The target is an acylphosphatase from Katanobacteria. The site is a pair of loops and an adjoining helix, and the binder is a nanobody (VHH). All structures here are computed models, and the binding outcomes are predicted from them, not measured.

Target sequence: MAKASGLVRAHVRVHGKVQNVGFRFHTHRKAAAAGLTGWIRNANDTQVEIMFEGDKKKIEECIESCRRGPLFSKVEKIEVDWQKPTGEFKFFEVR

Starting binder sequence: QVQLQESGGGLVQAGGSLRLSCAASEHISSFSALGWFRQAPGKEREFVAAISVSDGGTYYADSVKGRFTISRDNAKRTQYLQMSSLKPEDTAVYYCAARRLVPLGGREKPVDYWGQGTQVTVSS

Predicted starting complex, target first:
């Protein structure tokens, strides 16, 4: 197991009225500004799926931003799965 | 009863511009957010633009970023969507929206209000 160099990884699923409300752009802007890497995508009809890698505090701040969501979202549930980082991502992308 | 009324839709040639207006029956300060959505035939309604009432921050869908501008005039209780460089893909019914956060049992519940829609048709 490679030692974490301050890097952590979170797999996040956001449930609710979270598609077609600007969620991916909202989250991309905040994650990129925080220096996080990973990705965000729509998943099935009712979810947004996110992978964060980076500083734990910054990831937690982005997750809290997701709980509030963009202006016309309604976030009903967030699931967070903390994982071993891989270091595989170079930037935070919208998929 | 919150009422929202869109105006300014119509037929425009590709590359043209159009400004949509949305008049509210209440002061804009009573809402947390204002926005625009659109729906093309056979498609789901999609987000276009929004503005935060508290801090004025604006948000746009990628498909319209750089071409559309949301704004507001508090004195007129009106929000606007300035559309430029219009494309046939922008053809849709455009709906204005407003969100209020209503206290409910120590939590805030979002309540959304919608206009009836105004048609925008962009011809090639």
């Amino acid at each position: 197991m490679a030692k974490a160099s301050g890097l952590v990884r979170a797999h996040v699923r956001v449930h609710g009225k979270v598609q077609n409300v600007g969620f991916r752009f909202h989250t991309h802007r905040k994650a990129a500004a925080a220096g996080l890497t990973g990705w965000i995508r729509n998943a099935n009809d009712t979810q947004v799926e996110i992978m964060f890698e980076g500083d734990k505090k910054k990831i937690e701040e982005c997750i809290e931003s997701c709980r509030r969501g963009p202006l016309f979202s309604k976030v009903e549930k967030i699931e967070v799965d903390w994982q071993k980082p891989t270091g595989e991502f170079k930037f935070f992308e919208v998929r | 009863q919150v009422q929202l009324q869109e105006s300014g839709g119509g037929l425009v040639q590709a590359g043209g511009s159009l400004r949509l207006s949305c008049a509210a029956s209440e002061h804009i300060s009573s809402f947390s957010a204002l926005g625009w959505f659109r729906q093309a035939p056979g498609k789901e309604r999609e987000f276009v633009a929004a503005i935060s009432v508290s801090d004025g921050g604006t948000y746009y869908a990628d498909s319209v970023k750089g071409r559309f501008t949301i704004s507001r005039d508090n004195a007129k209780r009106t929000q606007y969507l300035q559309m430029s460089s219009l494309k046939p893909e922008d053809t849709a019914v455009y709906y204005c929206a407003a969100r209020r956060l209503v206290p409910l049992g120590g939590r805030e519940k979002p309540v959304d209000y919608w206009g009836q829609g105004t048609q925008v048709t962009v011809s090639s």

Numbering is sequential along each chain and follows no antibody scheme. Initially, target Phe72 lies among binder Ala33, Phe37, Ala50, Ala97 and Arg99, while target Leu71 meets binder Ala33, Ala50, Ser52 and Tyr59. Arg99 also hydrogen-bonds to this loop's backbone. In the binder framework, Glu44 hydrogen-bonds to target Asn20, Phe47 rests against target Val21 and Gly22, and Asp62 contacts target Phe25.

Each variant is made from the current lead, the best binder so far, and its substitutions are kept only if it takes over that role.

## Variant 1: A97I

Binder Ala97, in CDR3, contacts target Phe72. Relative to the starting design, A97I is predicted to favor complex formation, and the variant becomes the current lead. Ile97 still meets Phe72, plausibly offering the ring more nonpolar surface. Elsewhere, binder Phe47 gains target Asn20, and binder Tyr59 gains target Phe25 and His26, while the initial contacts of binder Glu44, Ser52 and Asp62 fall away.

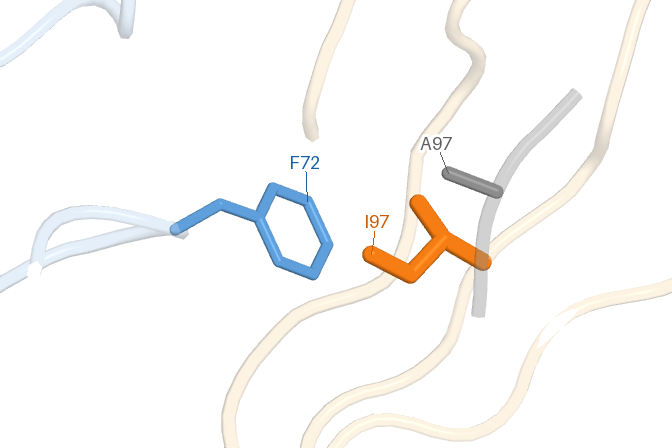
A97I is shown with the old side chain in gray, the new one in orange and target Phe72 in blue. Dashes in these pictures mark polar contacts in a single prediction; only those that persist from model to model count as bonds in the text.

## Variant 2: L34F, G35A, Y59K

Binder Leu34 and Gly35, in CDR1, only graze target Phe72. In CDR2, Tyr59 lies against target Phe25, His26, Arg29 and Leu71 and hydrogen-bonds to Arg29. The variant shows a large loss in predicted affinity. No reliable complex emerges. Lysine may be repelled by Arg29, but the added CDR1 bulk could also be responsible.

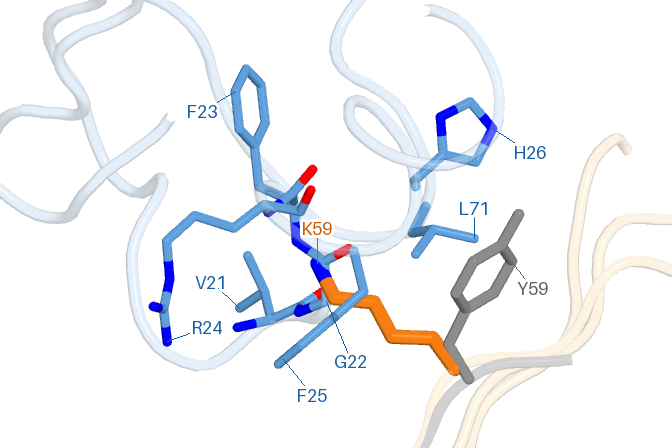
Y59K is overlaid on the lead's pose near target Phe25, His26 and Leu71.

## Variant 3: A50I, S52L, I97F

Binder Ala50 (CDR2) and Ile97 contact target Phe72, while Ser52 (CDR2) brushes target His26 and Leu71. Once these substitutions are introduced, the modeled interaction weakens sharply. The binder cannot be placed with confidence. All three side chains grow, so together they may crowd out the target loop.

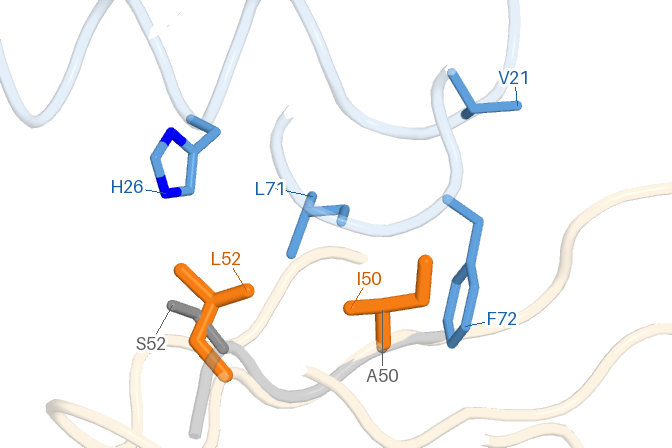
S52L and A50I are overlaid on the lead's pose with target Val21, His26, Leu71 and Phe72.

## Variant 4: S52N, Y59R, R99Y

Binder Ser52 is peripheral, Tyr59 leans on the target helix, and Arg99 (CDR3) hydrogen-bonds to the backbone of target Leu71, Phe72 and Ser73. Compared with the current lead, the substitutions produce much looser predicted binding. No dependable pose results. Tyrosine probably cannot reproduce arginine's backbone bonds, and Arg59 would bring positive charge near target Arg29.

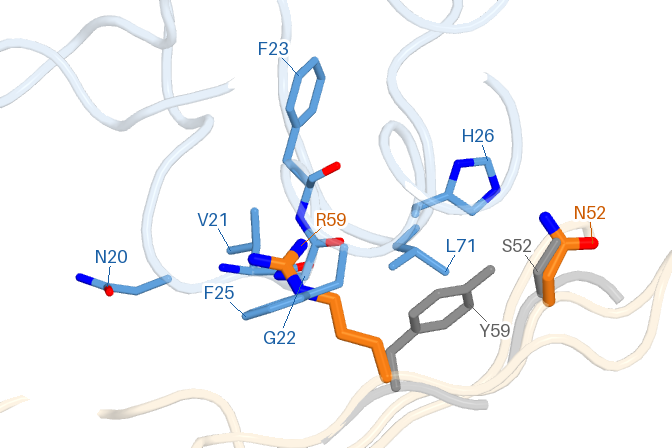
Y59R and S52N are overlaid on the lead's pose near target Phe25, His26 and Leu71.

## Variant 5: G35M, G57N, Y59W

Binder Gly35 and Gly57 (CDR2) scarcely reach target Phe72 and Arg29, respectively, whereas Tyr59 hydrogen-bonds to Arg29. Relative to the current lead, this set is predicted to strongly disfavor complex formation. The binding geometry is unresolved, though methionine and tryptophan may both need more room than is available.

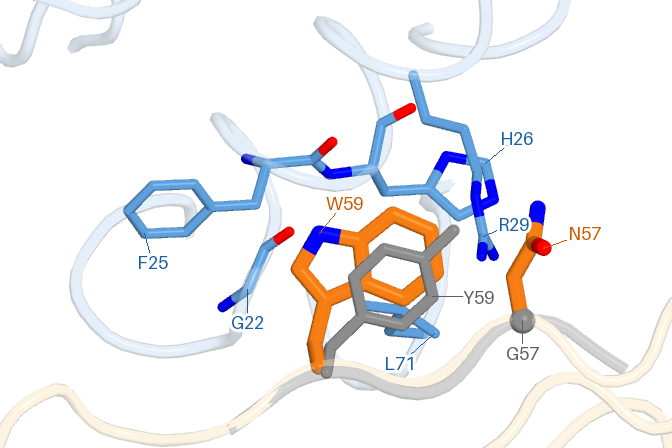
Y59W and G57N are overlaid on the lead's pose near target Phe25, His26, Arg29 and Leu71.

## Variant 6: A33K

Binder Ala33, in CDR1, sits against target Leu71 and Phe72. Assessed against the target, A33K gives a large loss in computed affinity. This change alone leaves no credible pose, probably because a long, charged side chain is ill suited to close quarters with two hydrophobic residues.

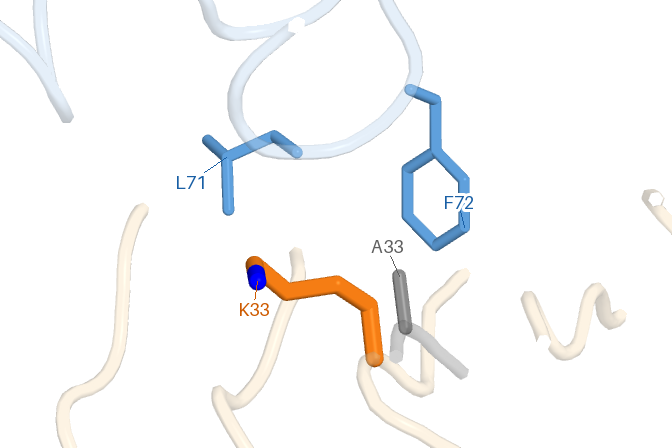
A33K is shown with target Leu71 and Phe72.

## Variant 7: G57R, T58S, A98P

Binder Gly57 and Thr58, in CDR2, lightly touch target Arg29, and Ala98, in CDR3, grazes target Phe72. With these substitutions, the predicted interaction weakens greatly. No convincing complex forms. Proline could distort the backbone beside binder Arg99, or Arg57 could repel target Arg29.

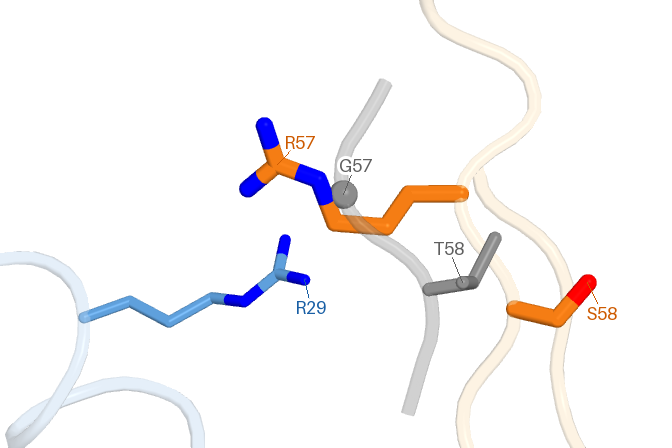
G57R and T58S are shown with target Arg29.

## Variant 8: D112E

Binder Asp112, in CDR3, makes marginal contact with target Phe72. D112E produces predicted binding about equivalent to the current lead's and is not kept. The longer glutamate forms a salt bridge with target Lys17, but binder Arg99 loses its hydrogen bond to the Phe72 backbone. The two effects may cancel.

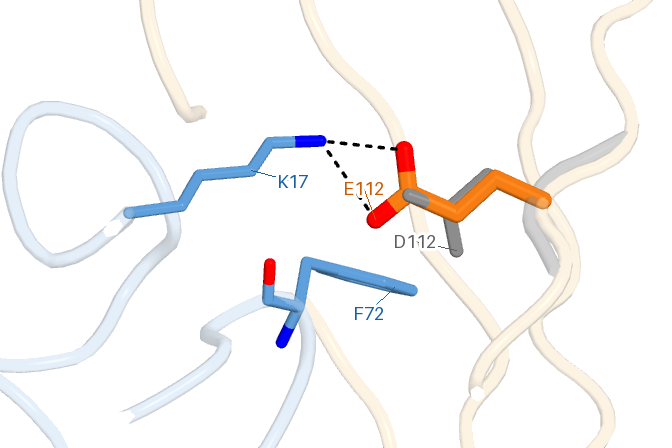
D112E is shown with target Lys17 and Phe72, with the old binder overlaid on the new pose.

## Variant 9: A33V, I97E, R99L

Binder Ala33, Ile97 and Arg99 all contact target Phe72, with Arg99 also holding the loop backbone. Relative to the current lead, the substitutions are expected to heavily disfavor complex formation. The pose is uncertain. Glu97 would put a charge against the aromatic ring, and the Leu99 side chain cannot hydrogen-bond, so either might explain the loss.

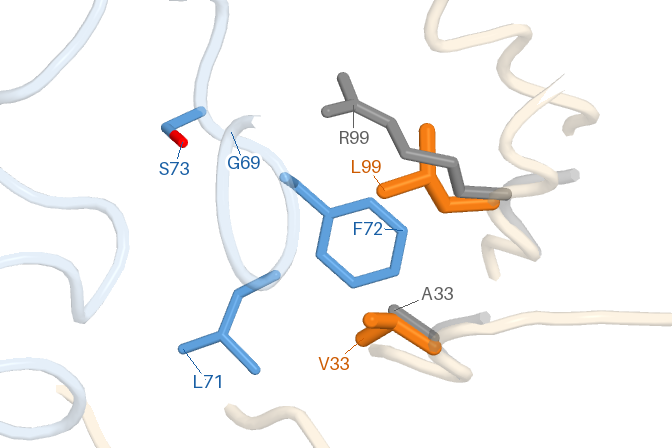
R99L and A33V are overlaid on the lead's pose with target Gly69, Leu71, Phe72 and Ser73.

## Variant 10: G35D

Binder Gly35 lies just within reach of target Phe72. G35D shows a steep loss in predicted affinity. The model finds no trustworthy placement. Burying a carboxylate beside the ring is probably costly, and there may be little room for any side chain here.

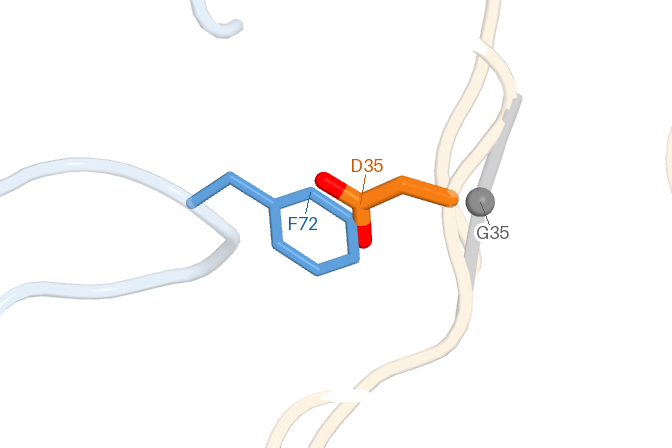
G35D is overlaid on the lead's pose beside target Phe72.

## Variant 11: S52V, G57L, R99L

Binder Ser52 skims target His26 and Leu71, Gly57 skims target Arg29, and Arg99 grips the target loop backbone. Once all three are replaced, the modeled interaction weakens markedly. No reliable pose remains. Losing the arginine's hydrogen bonds is a plausible cause, although the CDR2 changes may contribute.

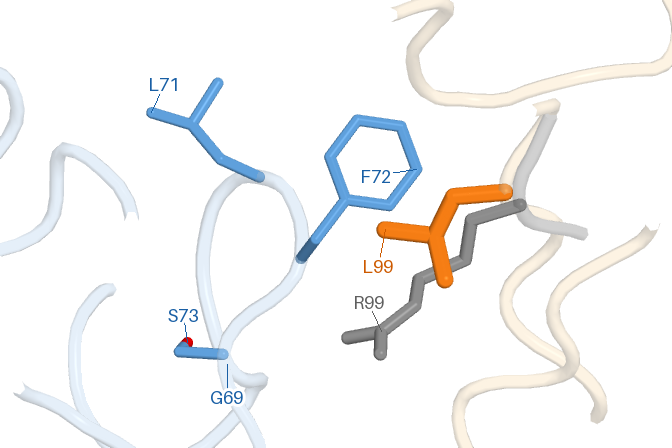
R99L is overlaid on the lead's pose with target Gly69, Leu71, Phe72 and Ser73.

## Variant 12: G57R, Y59F, I97L

Binder Gly57 borders target Arg29, Tyr59 hydrogen-bonds to it, and Ile97 meets target Phe72. Compared with the current lead, the variant produces far looser predicted binding. Its contacts cannot be assigned confidently. Removing the tyrosine hydroxyl while adding a nearby positive charge may make CDR2 a poor partner for Arg29.

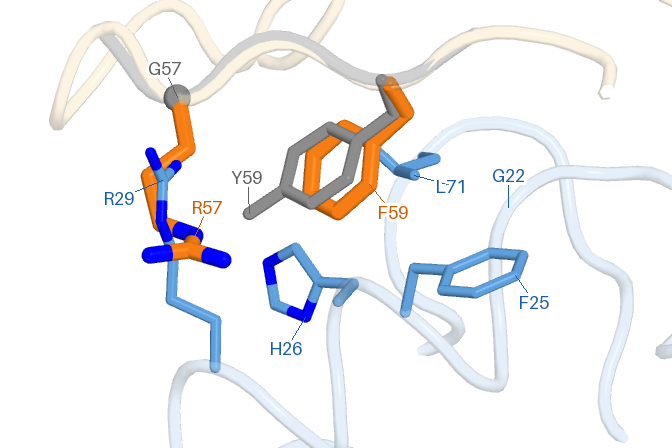
Y59F and G57R are overlaid on the lead's pose near target Phe25, His26, Arg29 and Leu71.

## Variant 13: Y59V

Binder Tyr59 spans target Phe25, His26, Arg29 and Leu71. Relative to the current lead, Y59V is predicted to disfavor complex formation. Val59 contacts target Gly22, Phe25 and Leu71 but gives up His26 and Arg29, including the hydrogen bond. Valine seems to preserve some hydrophobic packing while lacking tyrosine's reach along the helix.

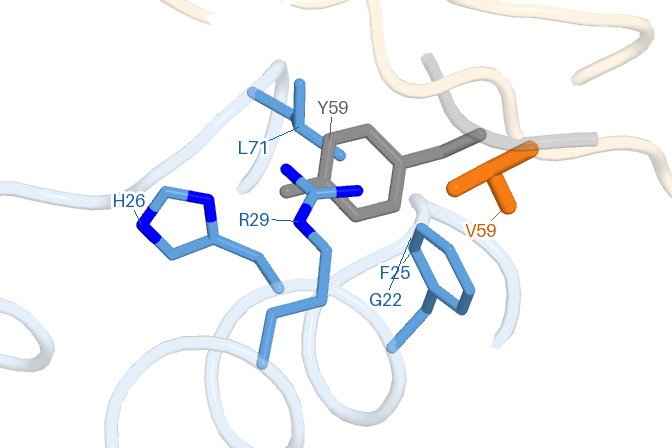
Y59V is shown with target Gly22, Phe25, His26, Arg29 and Leu71.

## Variant 14: G57M, Y59V, I97L

Binder Gly57 hardly touches target Arg29, Tyr59 covers the target helix, and Ile97 contacts target Phe72. The variant shows essentially no change in predicted affinity and is not kept. Met57 lies along target Arg29 and Lys30, Val59 meets target Phe25, His26 and Leu71, and Leu97 retains Phe72. The backbones of binder Arg45 and Phe47 gain hydrogen bonds to target Asn20, while binder Ala50 leaves Phe72. Since Y59V alone is unfavorable, its companions appear to compensate, perhaps through methionine restoring contact with the helix.

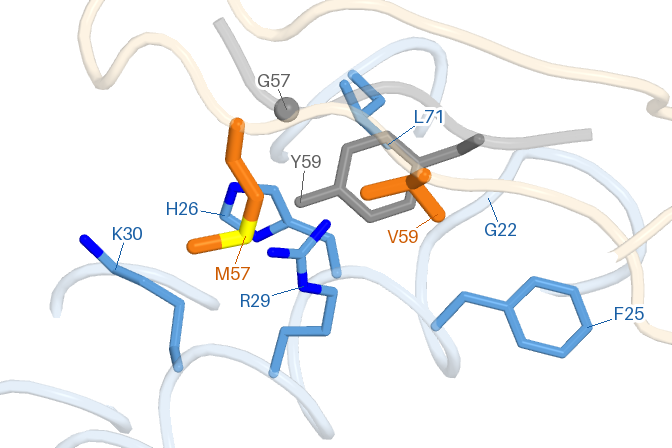
Y59V and G57M are shown near target Phe25, His26, Arg29, Lys30 and Leu71.

## Variant 15: L34I, T58S, I97W

Binder Leu34 and Thr58 make glancing contact with target Phe72 and Arg29, respectively, and Ile97 presses on Phe72. With these substitutions, the computed interaction weakens severely. No well-defined complex results. Tryptophan may occupy space that Phe72 needs, although its effect is not isolated.

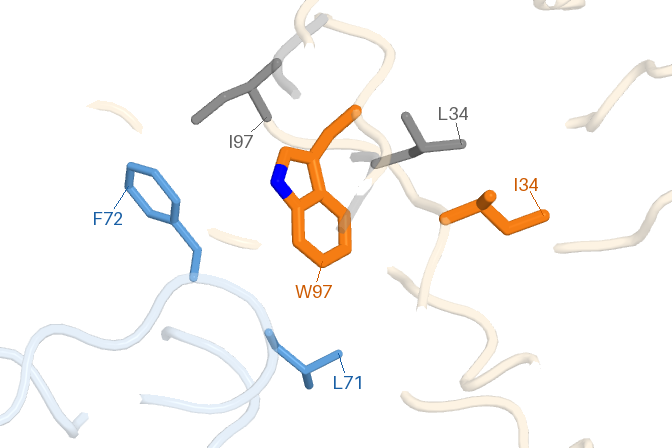
I97W and L34I are shown with target Leu71 and Phe72.

## Variant 16: V53T

Binder Val53, in CDR2, has no persistent contact with the target. Compared with the current lead, V53T produces roughly equivalent predicted binding and is set aside. The similarly shaped threonine also makes no lasting contact, which probably explains the indifference.

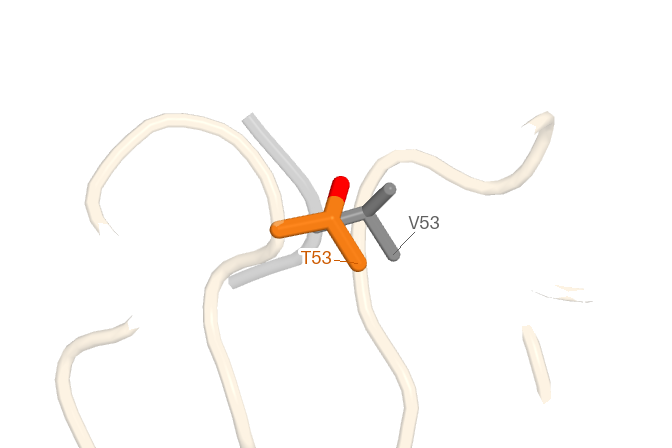
V53T is shown with no target residue close enough to draw.

## Variant 17: A33T, I97A, D112E

Binder Ala33 contacts target Leu71 and Phe72, Ile97 contacts Phe72, and Asp112 only grazes it. Relative to the current lead, these substitutions are predicted to strongly favor complex formation. The variant becomes the current lead, reversing the earlier A97I.

Thr33 keeps the packing and adds a hydrogen bond to the Leu71 backbone. Ala97 still meets Phe72, and Glu112 both contacts that ring and forms a salt bridge with target Lys17. Along the helix, binder Phe47 and Ala61 replace Tyr59 against target Phe25, and the binder Thr58 backbone takes over its hydrogen bond to target Arg29. Binder Ala50 loses contact with Phe72.

D112E alone is neutral, so the gain presumably requires one or both of the other changes. A smaller residue 97 may let the loop settle where the new polar contacts work together.

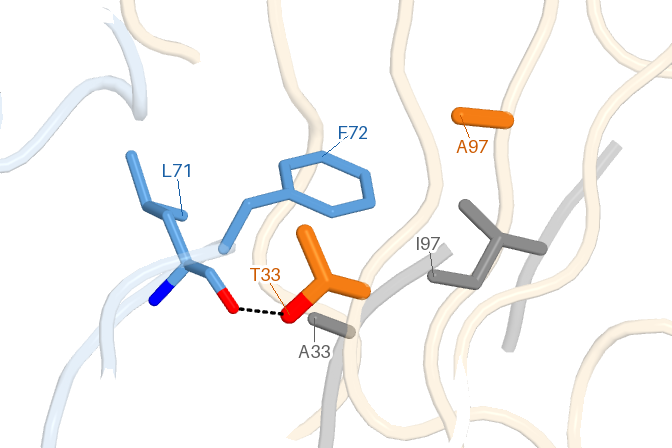
A33T and I97A are shown with target Leu71 and Phe72.

## Variant 18: L34V, R99S, E112S

Binder Leu34 brushes target Phe72, Arg99 now hydrogen-bonds to the backbone of target Gly69, Leu71 and Ser73, and Glu112 pairs with target Lys17. The variant shows a large loss in predicted affinity. Ser99 still contacts Phe72, while Val34 and Ser112 scarcely reach it. The backbone bonds and salt bridge disappear, probably because serine is too short and lacks charge, but their separate costs are unknown.

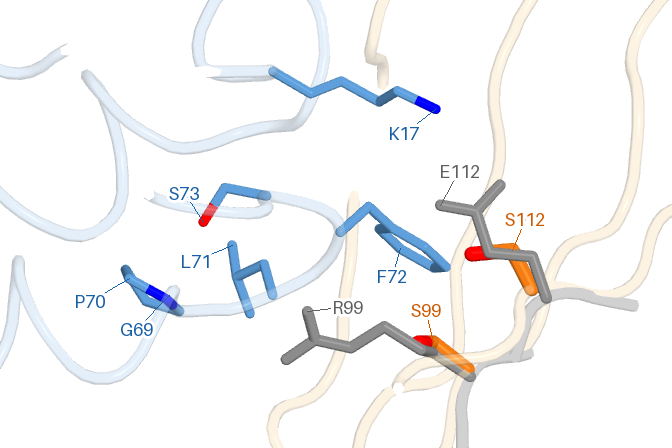
R99S and E112S are shown with target Lys17 and the loop from Gly69 to Ser73.

## The resulting design

Variant 17 is the best overall. It differs from the start only by A33T and D112E and is predicted to bind far better, with moderate confidence in the modeled interface.

Final binder sequence: QVQLQESGGGLVQAGGSLRLSCAASEHISSFSTLGWFRQAPGKEREFVAAISVSDGGTYYADSVKGRFTISRDNAKRTQYLQMSSLKPEDTAVYYCAARRLVPLGGREKPVEYWGQGTQVTVSS

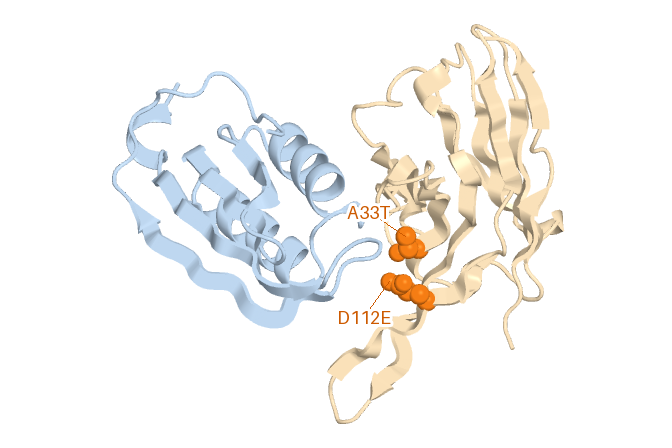
The final complex is shown with the target in pale blue, the binder in pale orange and side chains that differ from the start as orange spheres.

## What the target wants

The predictions favor a binder that cradles target Leu71 and Phe72 while hydrogen-bonding to the surrounding backbone. Binder Phe37 and Phe47 supply aromatic surface, Ala50 and Ala97 provide compact packing, and Thr33 and Arg99 make the backbone bonds. Position 97 accepts alanine, isoleucine or leucine, depending on the other substitutions.

Around this core, the favored design places acidic residues opposite target lysines, pairing binder Glu112 with Lys17 and binder Asp55 with Lys30. Binder Glu44 hydrogen-bonds to target Asn20. Against the helix, tyrosine is preferred to valine at binder position 59 unless other changes compensate.

The predictions argue directly against lysine at binder position 33 and aspartate at 35. They also disfavor replacing Arg99, placing an aromatic residue or glutamate at 97, and adding positive charge at 57 or 59 near target Arg29, although that evidence comes only from combined substitutions.